Biochemist: The target is a DNA-binding MarR family transcriptional regulator from Micrococcales.

Target sequence: MGQAGGGQESRQDGTARRDAAGAADRARGADASGEATAEAGGEHPVGYWYPEHDSAIDVLTALRTYQAAHGDMRRRMSAGMDMNTTDLAALRYVIAHERHGEPLTPLGLARLLRISGASSSKLLDRLTASGHLQRVPNPHDRRSSVVVATEHGHTEVRERLDGLHARMQEAAEQVPEEARGEVAAFLRRIAGVLDAEITSDSPLSPVTRSPAPQRPSPRRG

Starting binder sequence: SDEEEIEEFAKKVLEILKDLPPEDREELDKEISEFSSSSDDLEELRSFVRRAIFFLEFEGGGGELSKEDKEFLLAIIEDAIREIRRR

A model of the two together, with the target as the first chain:
């Protein structure tokens, strides 16, 4: 029994996403030469809600940008919206199962990726055509096939692991050395703030006028 | 000493993989011991493992590696050992 019982094993995907494609376009397309800035004192959190000369605003704005980028990356990986992300997950599952002597059938892969059999077949066709995977006869049922990774598939996985680390390390190295400790300390402090908010668990005070709060949840099973 | 570095590396990797079957862990321990007769090769392997763990943890949002991540890590470590040995 080795675990802390922190039962927050969360698989995530159920996070509702905001469809913000149009909003992102407006926010972006207006930066440079239009009269994009709404009238002085506009909606941008930096301009109206925070003092203009407070450099802490820049830090909080940067943190929000990072949170959005990381959330977008994770959401694409979990939802399978980026085909390259799902392809990489497929390669990882195929490699792991081949190592254990239990190579995956196409149906087994579809179940691990949580995609339909039709989507798995299209993914397998694409990765076979690109030379990352191949189908071989199932050693236990020669009328069916299993999936294994080619040497190119193994190499691509390793290169993807190296590439992200290298780019993240390069960005960290652009921080002046004397400031790196303060950046790390700030990030740890923010993590502590977020952890304390979750564990604080103070219930909201009831309102005296009560329109529709979120429904309380005691539901039938 | 080189043997101490090899033993420390193996201990660190096997701790990450402690939830995996003992026979797989014992086999990897043996492969690391046989691989690590060269300090340059050990550093290459150590650097690869560090980068792989970073990737898996970052992709997973900073939590502990899942059992599937650990199985994948085991597989790619073995592949890296074999590749370096073939040179």
């Amino acid at each position: 029994m080795g675990q802390a019982g922190g039962g927050q094993e969360s698989r995530q995907d159920g996070t509702a996403r905001r469809d913000a494609a149009g909003a992102a376009d407006r926010a972006r397309g207006a930066d440079a030469s239009g009269e994009a800035t709404a009238e002085a004192g506009g909606e941008h959190p930096v301009g109206y809600w925070y003092p203009e000369h407070d450099s802490a605003i820049d830090v909080l704005t940067a943190l929000r940008t990072y949170q959005a980028a990381h959330g977008d990356m994770r959401r694409r990986m979990s939802a399978g919206m980026d085909m390259n992300t799902t392809d990489l997950a497929a390669l990882r599952y195929v490699i792991a199962h081949e190592r254990h002597g239990e190579p995956l059938t196409p149906l087994g892969l579809a179940r691990l990726l949580r995609i339909s059999g039709a989507s798995s077949s299209k993914l397998l066709d694409r990765l076979t055509a690109s030379g990352h995977l191949q189908r071989v006869p199932n050693p236990h049922d020669r009328r069916s096939s299993v999936v294994v990774a080619t040497e190119h598939g193994h190499t691509e996985v390793r290169e993807r692991l190296d590439g992200l680390h290298a780019r993240m390390q390069e960005a960290a190295e652009q921080v002046p050395e004397e400031a790196r400790g303060e950046v790390a300390a700030f990030l740890r402090r923010i993590a502590g703030v977020l952890d304390a908010e979750i564990t604080s668990d103070s219930p909201l005070s009831p309102v005296t006028r009560s329109p529709a709060p979120q429904r309380p949840s005691p539901r039938r099973g | 000493s080189d043997e101490e570095e090899i033993e420390e590396f193996a201990k660190k990797v096997l701790e990450i993989l402690k939830d995996l079957p003992p026979e797989d862990r014992e086999e990897l321990d043996k492969e690391i011991s046989e691989f690590s007769s060269s300090s340059d090769d050990l550093e290459e392997l150590r650097s690869f493992v560090r980068r792989a763990i970073f990737f898996l943890e970052f992709e997973g949002g900073g939590g502990e590696l899942s059992k599937e991540d650990k199985e994948f890590l085991l597989a790619i470590i073995e592949d890296a050992i074999r590749e370096i040995r073939r040179r």

Structural biologist: All structures and binding outcomes here are predictions, with no experimental measurements behind them.

Biochemist: Up, down or flat: how do the binder mutations p.Leu56Phe, p.Phe72Tyr, p.Ala75Phe and p.Asp79Glu together affect binding?

Structural biologist: Down, by prediction. In the starting binder, Phe72 packs against the target's Arg92, Val157 and Leu161, Ala75 meets Arg99, Asp79 hydrogen-bonds to His154, and Leu56 grazes Arg92. The variant cannot be placed reliably. Extra bulk may crowd the interface, but no single mutation can be blamed. The start remains the working design.

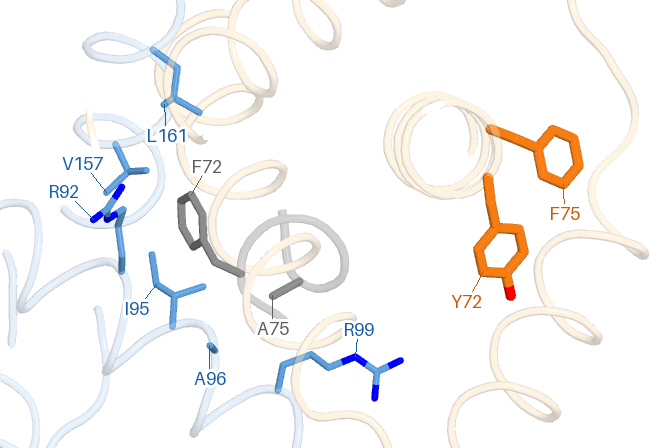
Mutations p.Phe72Tyr and p.Ala75Phe overlaid on the earlier pose near target Arg92, Arg99, Val157 and Leu161, with old side chains gray, new ones orange and target residues blue. Only one of the repeated predictions is pictured each time, with dashes for its possible hydrogen bonds; the text follows the consensus of the predictions, so the two can differ.

Biochemist: Imagine the working design with only p.Ser47Arg. How would its affinity compare?

Structural biologist: Lower predicted affinity. Ser47, in the binder's third helix, has no consistent contact with the target, and the variant's pose is uncertain, so contacts don't explain the drop.

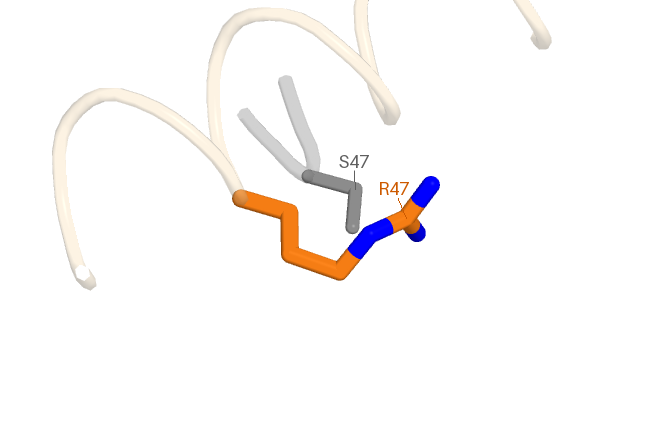
Mutation p.Ser47Arg, with no target residue close enough to draw.

Biochemist: Would p.Phe72Lys hurt binding?

Structural biologist: Yes, it's predicted to hurt, and no dependable pose emerges. The ring projects from the fourth helix onto the target's Val157, Leu161 and Arg92. Lysine would put a positive charge beside nonpolar side chains and an arginine, probably a poor fit on both counts.

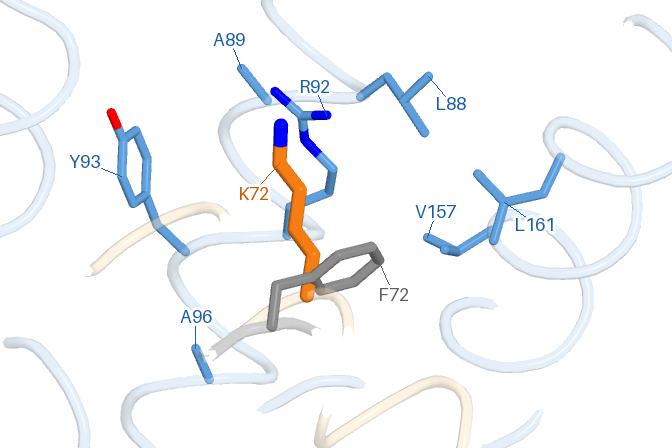
Mutation p.Phe72Lys overlaid on the earlier pose near target Arg92, Val157 and Leu161.

Biochemist: Can I order p.Arg51Tyr, p.Phe58Trp, p.Glu59Phe and p.Glu78Ile together without losing binding?

Structural biologist: No, predicted binding drops. The binder's Arg51, Glu59 and Glu78 form salt bridges with the target's Asp162, Arg92 and Arg99, respectively, while Phe58 lies against His70, Met73, Leu164 and Met168. Removing those charges together may be costly, but the variant has no trustworthy pose to check.

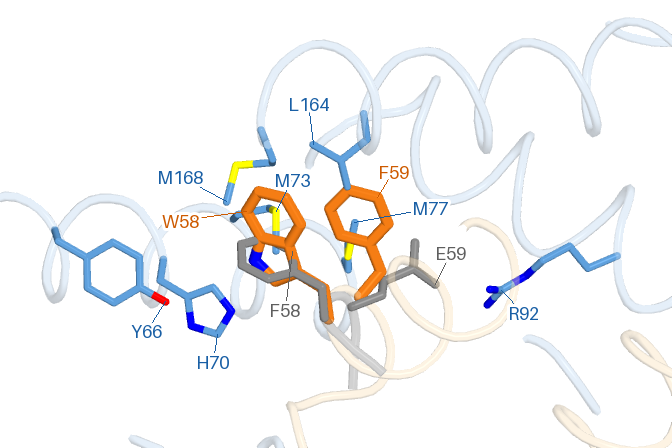
Mutations p.Phe58Trp and p.Glu59Phe overlaid on the earlier pose near target His70, Met77, Arg92 and Met168.

Biochemist: Does p.Glu71Tyr send binding up or down, or leave it flat?

Structural biologist: Up, by a large predicted margin. Glu71, in the fourth helix, rests only on the target's His100, whereas tyrosine covers Ala96, Arg99 and His100. A broad ring plausibly suits that patch, lying against a methyl group and the flat ends of arginine and histidine. The binder's Glu68, Ile76 and Asp79 also gain packing against His97, Arg158 and His154, respectively. This becomes the working design.

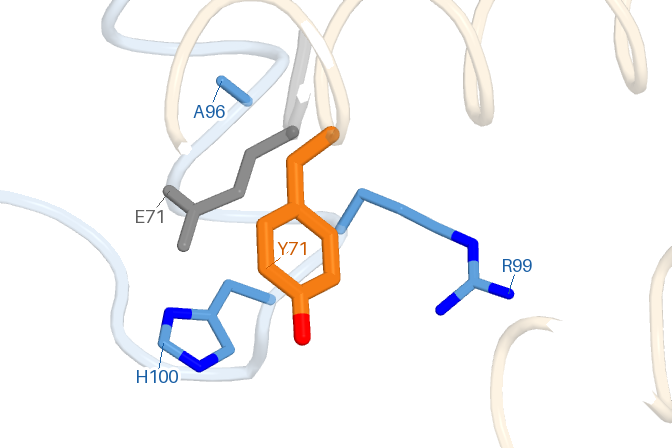
Mutation p.Glu71Tyr with target Ala96, Arg99 and His100.

Biochemist: Suppose that design differs only by p.Asp79Gln. How does affinity compare?

Structural biologist: It's predicted to be lower. Asp79, further along the same helix, hydrogen-bonds to the target's His154 and forms a salt bridge with Arg158. Neutral glutamine keeps only packing against His154, which suggests that the negative charge matters.

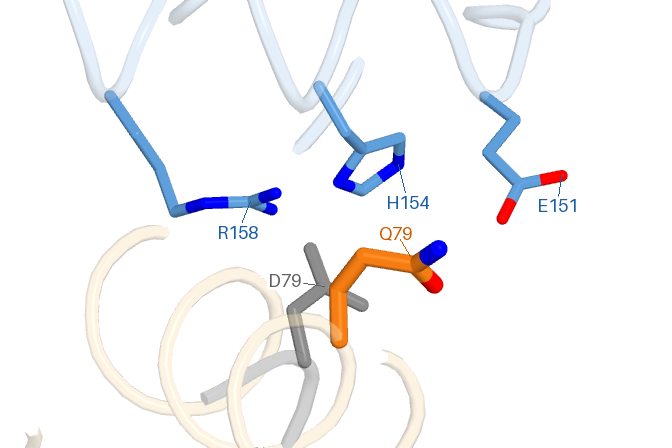
Mutation p.Asp79Gln with target His154 and Arg158.

Biochemist: Would p.Leu56Asp weaken the binder's hold?

Structural biologist: Yes, sharply, in the prediction, and the pose becomes unreliable. Leu56, in the third helix, only brushes the target's Arg92, so that contact hardly explains the loss. Perhaps leucine supports the binder's own fold, which a charged, poor helix former like aspartate could disturb.

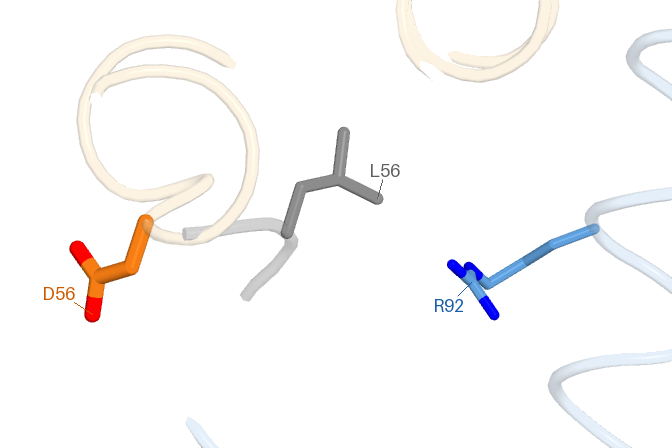
Mutation p.Leu56Asp overlaid on the earlier pose beside target Arg92.

Biochemist: Can I order p.Phe55Asn, p.Glu59Arg, p.Tyr71Thr and p.Glu83Lys as a set and keep binding?

Structural biologist: No, expect a steep drop. The binder gives up the Phe55 ring against the target's Leu88, Arg92, Leu161 and Leu164, as well as the Tyr71 ring. Glu59 and Glu83, which pair with Arg92 and Arg158, both turn positive. Lost packing and repulsion could each contribute, though no convincing pose results.

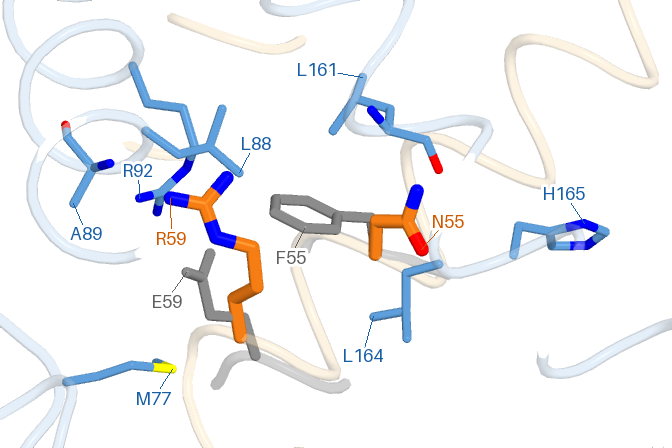
Mutations p.Glu59Arg and p.Phe55Asn overlaid on the earlier pose near target Leu88, Arg92, Leu161 and Leu164.

Biochemist: Up, down or flat for p.Leu74His?

Structural biologist: Far down, by prediction. Leu74, in the fourth helix, leans on the target's Arg99, while histidine finds no lasting contact. The binder shifts, and its Asp79 stops packing against His154. Leucine's nonpolar surface may help seat this helix.

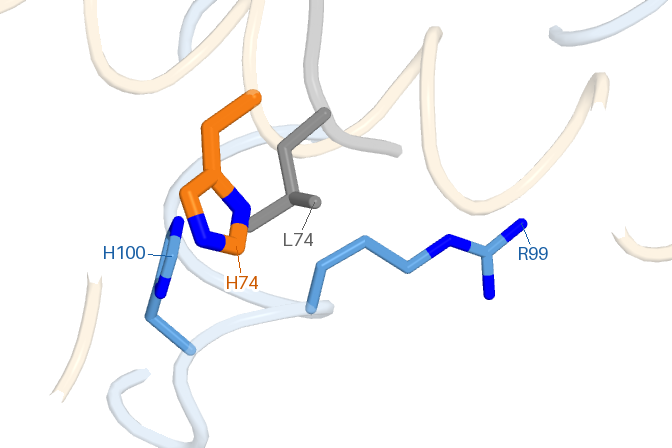
Mutation p.Leu74His with target Arg99 and His100.

Biochemist: Imagine combining p.Ser47Arg, p.Arg51Ser, p.Phe55Tyr and p.Phe58Trp. How would affinity compare?

Structural biologist: Higher predicted affinity, so all four enter the working design. Tyr55 preserves the packing against the target's Leu88, Arg92, Leu161 and Leu164, and adds a hydrogen bond to Arg92. Ser51 trades the Asp162 salt bridge for hydrogen bonds to the backbone of Leu164 and His165. Trp58 keeps Met168 but loses His70 and Leu164, and Arg47 has no stable contact. Elsewhere, the binder's Arg50 reaches His165 and Phe54 reaches Leu164, while Ile76 eases off Arg158. No one mutation can take the credit, and p.Ser47Arg alone was unfavorable earlier.

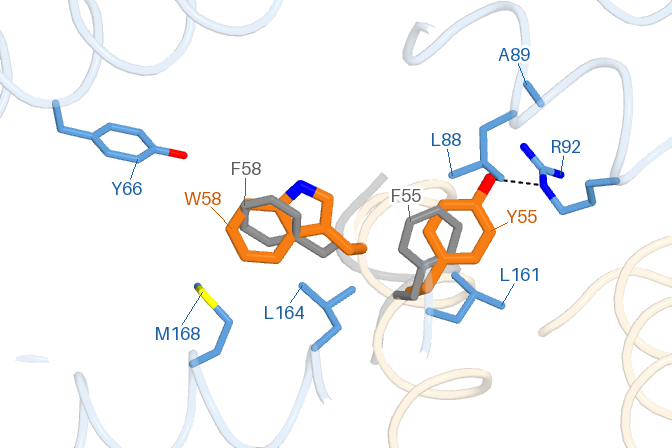
Mutations p.Phe55Tyr and p.Phe58Trp with target Leu88, Arg92, Leu161, Leu164 and Met168.

Biochemist: Would p.Glu78Leu hurt binding?

Structural biologist: No, the prediction shows no real effect. Glu78, in the fourth helix, has a salt bridge to the target's Arg99, which leucine merely skims. The pose shifts and the binder's Asp24 and Glu27 pair with Arg99 instead, perhaps compensating. The working design keeps Glu78.

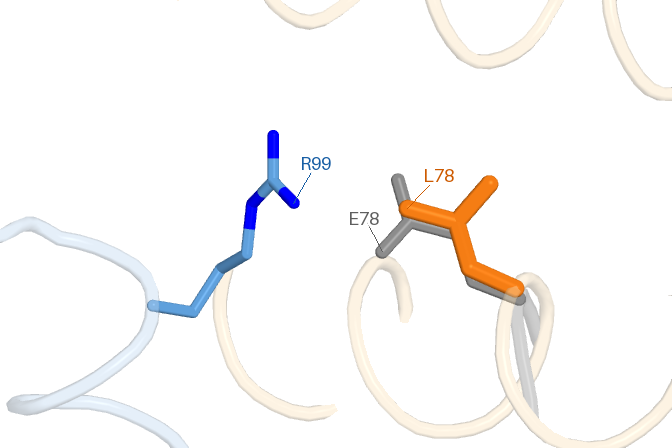
Mutation p.Glu78Leu with target Arg99.

Biochemist: Can I order p.Tyr71Glu without worrying about binding?

Structural biologist: No, predicted binding falls heavily. Tyr71 covers the target's Ala96, Arg99 and His100 and now also hydrogen-bonds to His100. Glutamate scarcely reaches Ala96 and His100, and the binder's Glu68 leaves His97. This reversal supports the ring's importance in a second background.

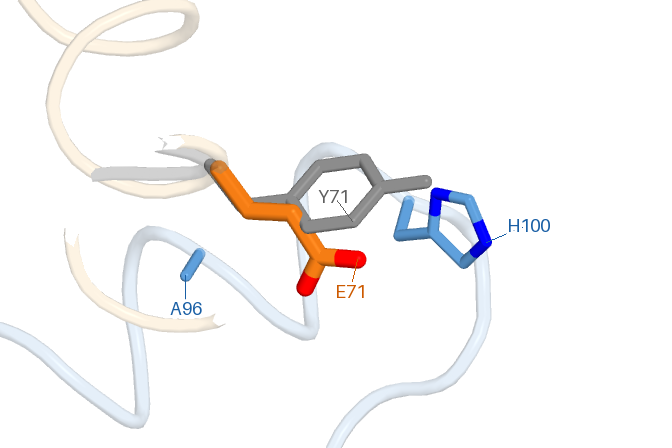
Mutation p.Tyr71Glu beside target Ala96 and His100, with the old binder overlaid on the new pose.

Biochemist: Up, down or flat for p.Leu56Glu, p.Glu68Trp, p.Tyr71Met and p.Asp79Glu together?

Structural biologist: Steeply down in the prediction, with no credible pose. In the working design, Leu56 packs against the target's Arg92, Glu68 against Tyr93 and His97, and Asp79 against Arg158. Removing the Tyr71 ring and putting charge at binder position 56 both echo earlier losses, but their effects can't be separated here.

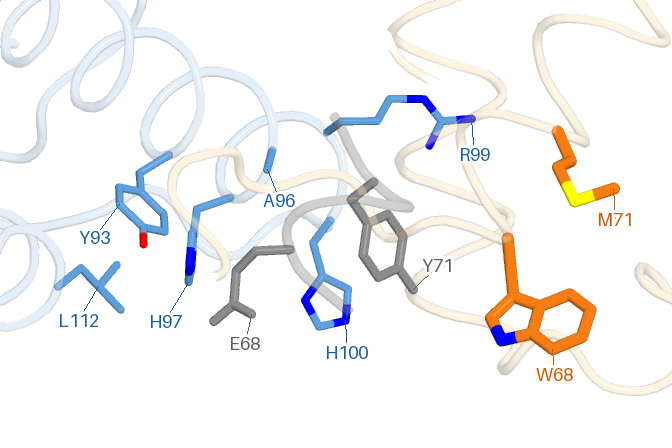
Mutations p.Glu68Trp and p.Tyr71Met overlaid on the earlier pose near target Tyr93, Ala96, His97 and His100.

Biochemist: Picture the working design with p.Asp79Glu alone. How would affinity compare?

Structural biologist: Predicted affinity is roughly unchanged. Glutamate preserves the hydrogen bond to the target's His154 and the salt bridge to Arg158, adding some packing against His154. Set beside glutamine, this suggests charge matters more than length. Asp79 stays.

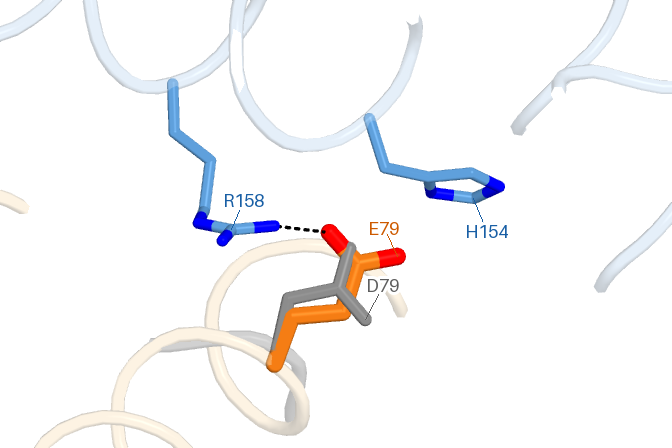
Mutation p.Asp79Glu with target His154 and Arg158.

Biochemist: Would p.Phe48Lys, p.Leu56Gln, p.Asp69Glu and p.Leu74Tyr together hurt binding?

Structural biologist: Yes, they're predicted to hurt badly. Lys48 swaps packing against the target's Arg158 for a salt bridge to Asp162, and Tyr74 adds a hydrogen bond to Arg99. Gln56 loosens from Arg92, which residue 69 only grazes either way. The binder shifts, losing its Asp24 hydrogen bond to Arg99, Arg50 packing against His165 and Ser51 hydrogen bond to Leu164. The new polar contacts apparently don't make up for the disruption.

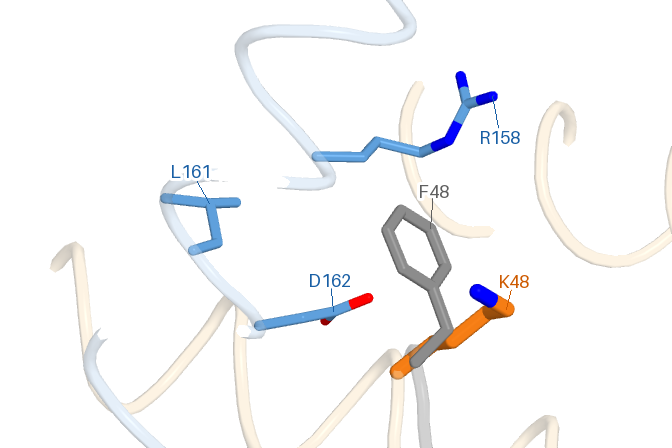
Mutation p.Phe48Lys with target Arg158, Leu161 and Asp162.

Biochemist: Can I order p.Tyr55Thr, p.Glu59Asn, p.Tyr71Trp and p.Ile76Arg together and keep binding?

Structural biologist: No, a large loss is predicted, and the placement is uncertain. The binder's Glu59 and Ile76 make only glancing contacts, whereas both tyrosines are well engaged. Threonine is probably too small to cover the target's Leu88, Leu161 and Leu164, and Arg76 might repel Arg158. Tryptophan at position 71 can't be judged from this mixture.

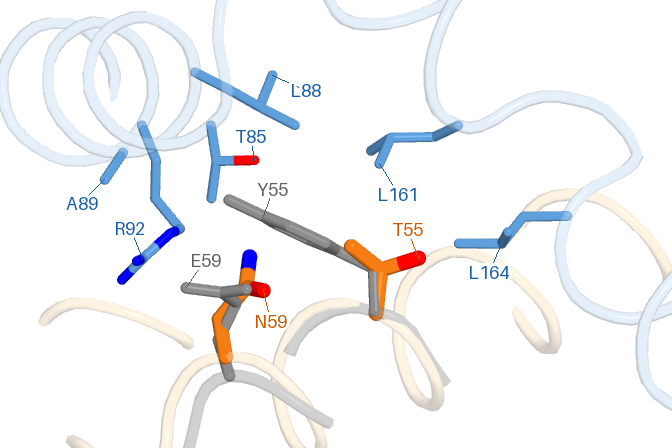
Mutations p.Tyr55Thr and p.Glu59Asn overlaid on the earlier pose near target Thr85, Leu88, Arg92 and Leu164.

Biochemist: Up, down or flat for p.Phe54Lys?

Structural biologist: Flat, by prediction. Phe54, in the third helix, lies against the target's Leu164, His165 and Met168, and lysine retains only His165. The pose shifts, dropping the binder's Arg50 and Ser51 interactions while its Phe48 gains Asp162. The contacts don't readily explain that tolerance. Phe54 stays.

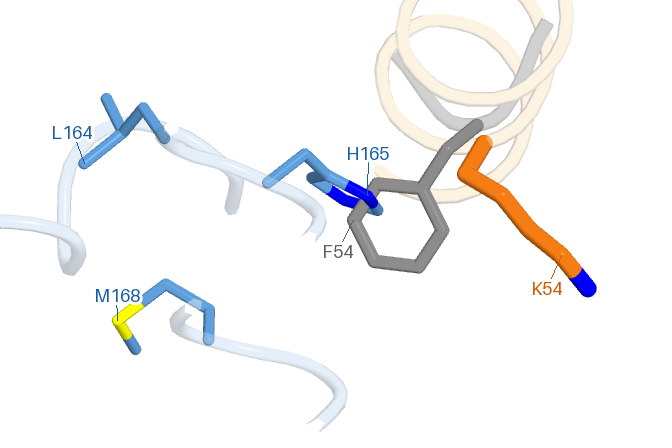
Mutation p.Phe54Lys with target Leu164, His165 and Met168.

Biochemist: Imagine p.Tyr55Phe, p.Glu68Asp, p.Tyr71Asp and p.Ala75Ser together. How would affinity compare?

Structural biologist: Much lower predicted affinity. In a shifted pose, Phe55 keeps the target's Leu161 and Leu164 but loses Leu88 and Arg92. Asp68 hydrogen-bonds to His97 but leaves Tyr93, while Ser75 still meets Arg99. Asp71 loses Arg99 and the hydrogen bond to His100. That resembles the glutamate result there, though the other mutations may contribute.

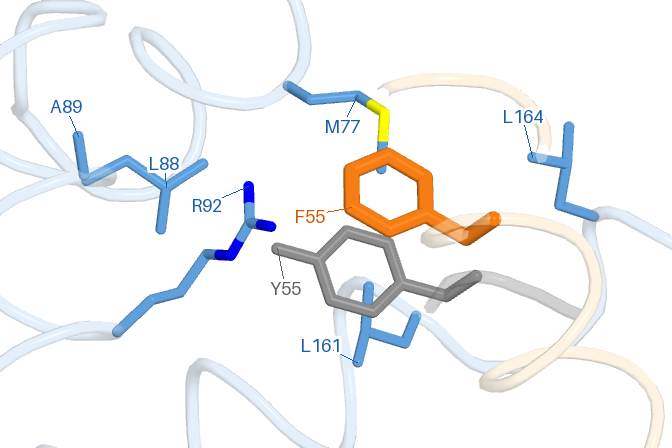
Mutation p.Tyr55Phe with target Leu88, Arg92, Leu161 and Leu164.

Biochemist: Which design comes out best overall?

Structural biologist: The working design carrying p.Ser47Arg, p.Arg51Ser, p.Phe55Tyr, p.Phe58Trp and p.Glu71Tyr. It is predicted to bind far better than the start, with a confidently modelled interface.

Final sequence: SDEEEIEEFAKKVLEILKDLPPEDREELDKEISEFSSSSDDLEELRRFVRSAIFYLEWEGGGGELSKEDKYFLLAIIEDAIREIRRR

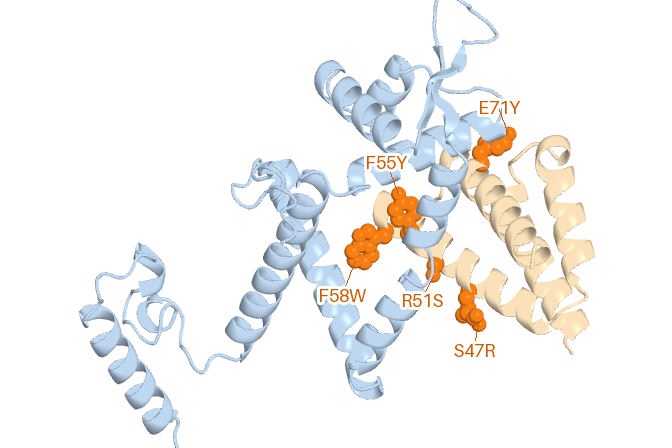
The whole final complex, with the target pale blue, the binder pale orange and side chains that differ from the start as orange spheres.

Biochemist: What does this target want from a binder?

Structural biologist: The predictions favor aromatic rings presented by the third and fourth helices. The clearest case is the binder's Tyr71, over the target's Ala96, Arg99 and His100. Phe72 covers Arg92, Ile95, Val157 and Leu161. Tyr55 meets Leu88, Leu161 and Leu164 and hydrogen-bonds to Arg92, although its benefit appears only alongside Arg47, Ser51 and Trp58.

Around those rings, they favor leucine at binder positions 56 and 74, and either aspartate or glutamate at 79, facing the target's His154 and Arg158. Binder positions 54 and 78 look more forgiving, each tolerating a very different side chain.

They disfavor an acid at binder position 71, lysine at 72, aspartate at 56, histidine at 74 and neutral glutamine at 79. Trading nonpolar packing for polar contacts is generally best avoided, since a new salt bridge or hydrogen bond can accompany much weaker predicted binding.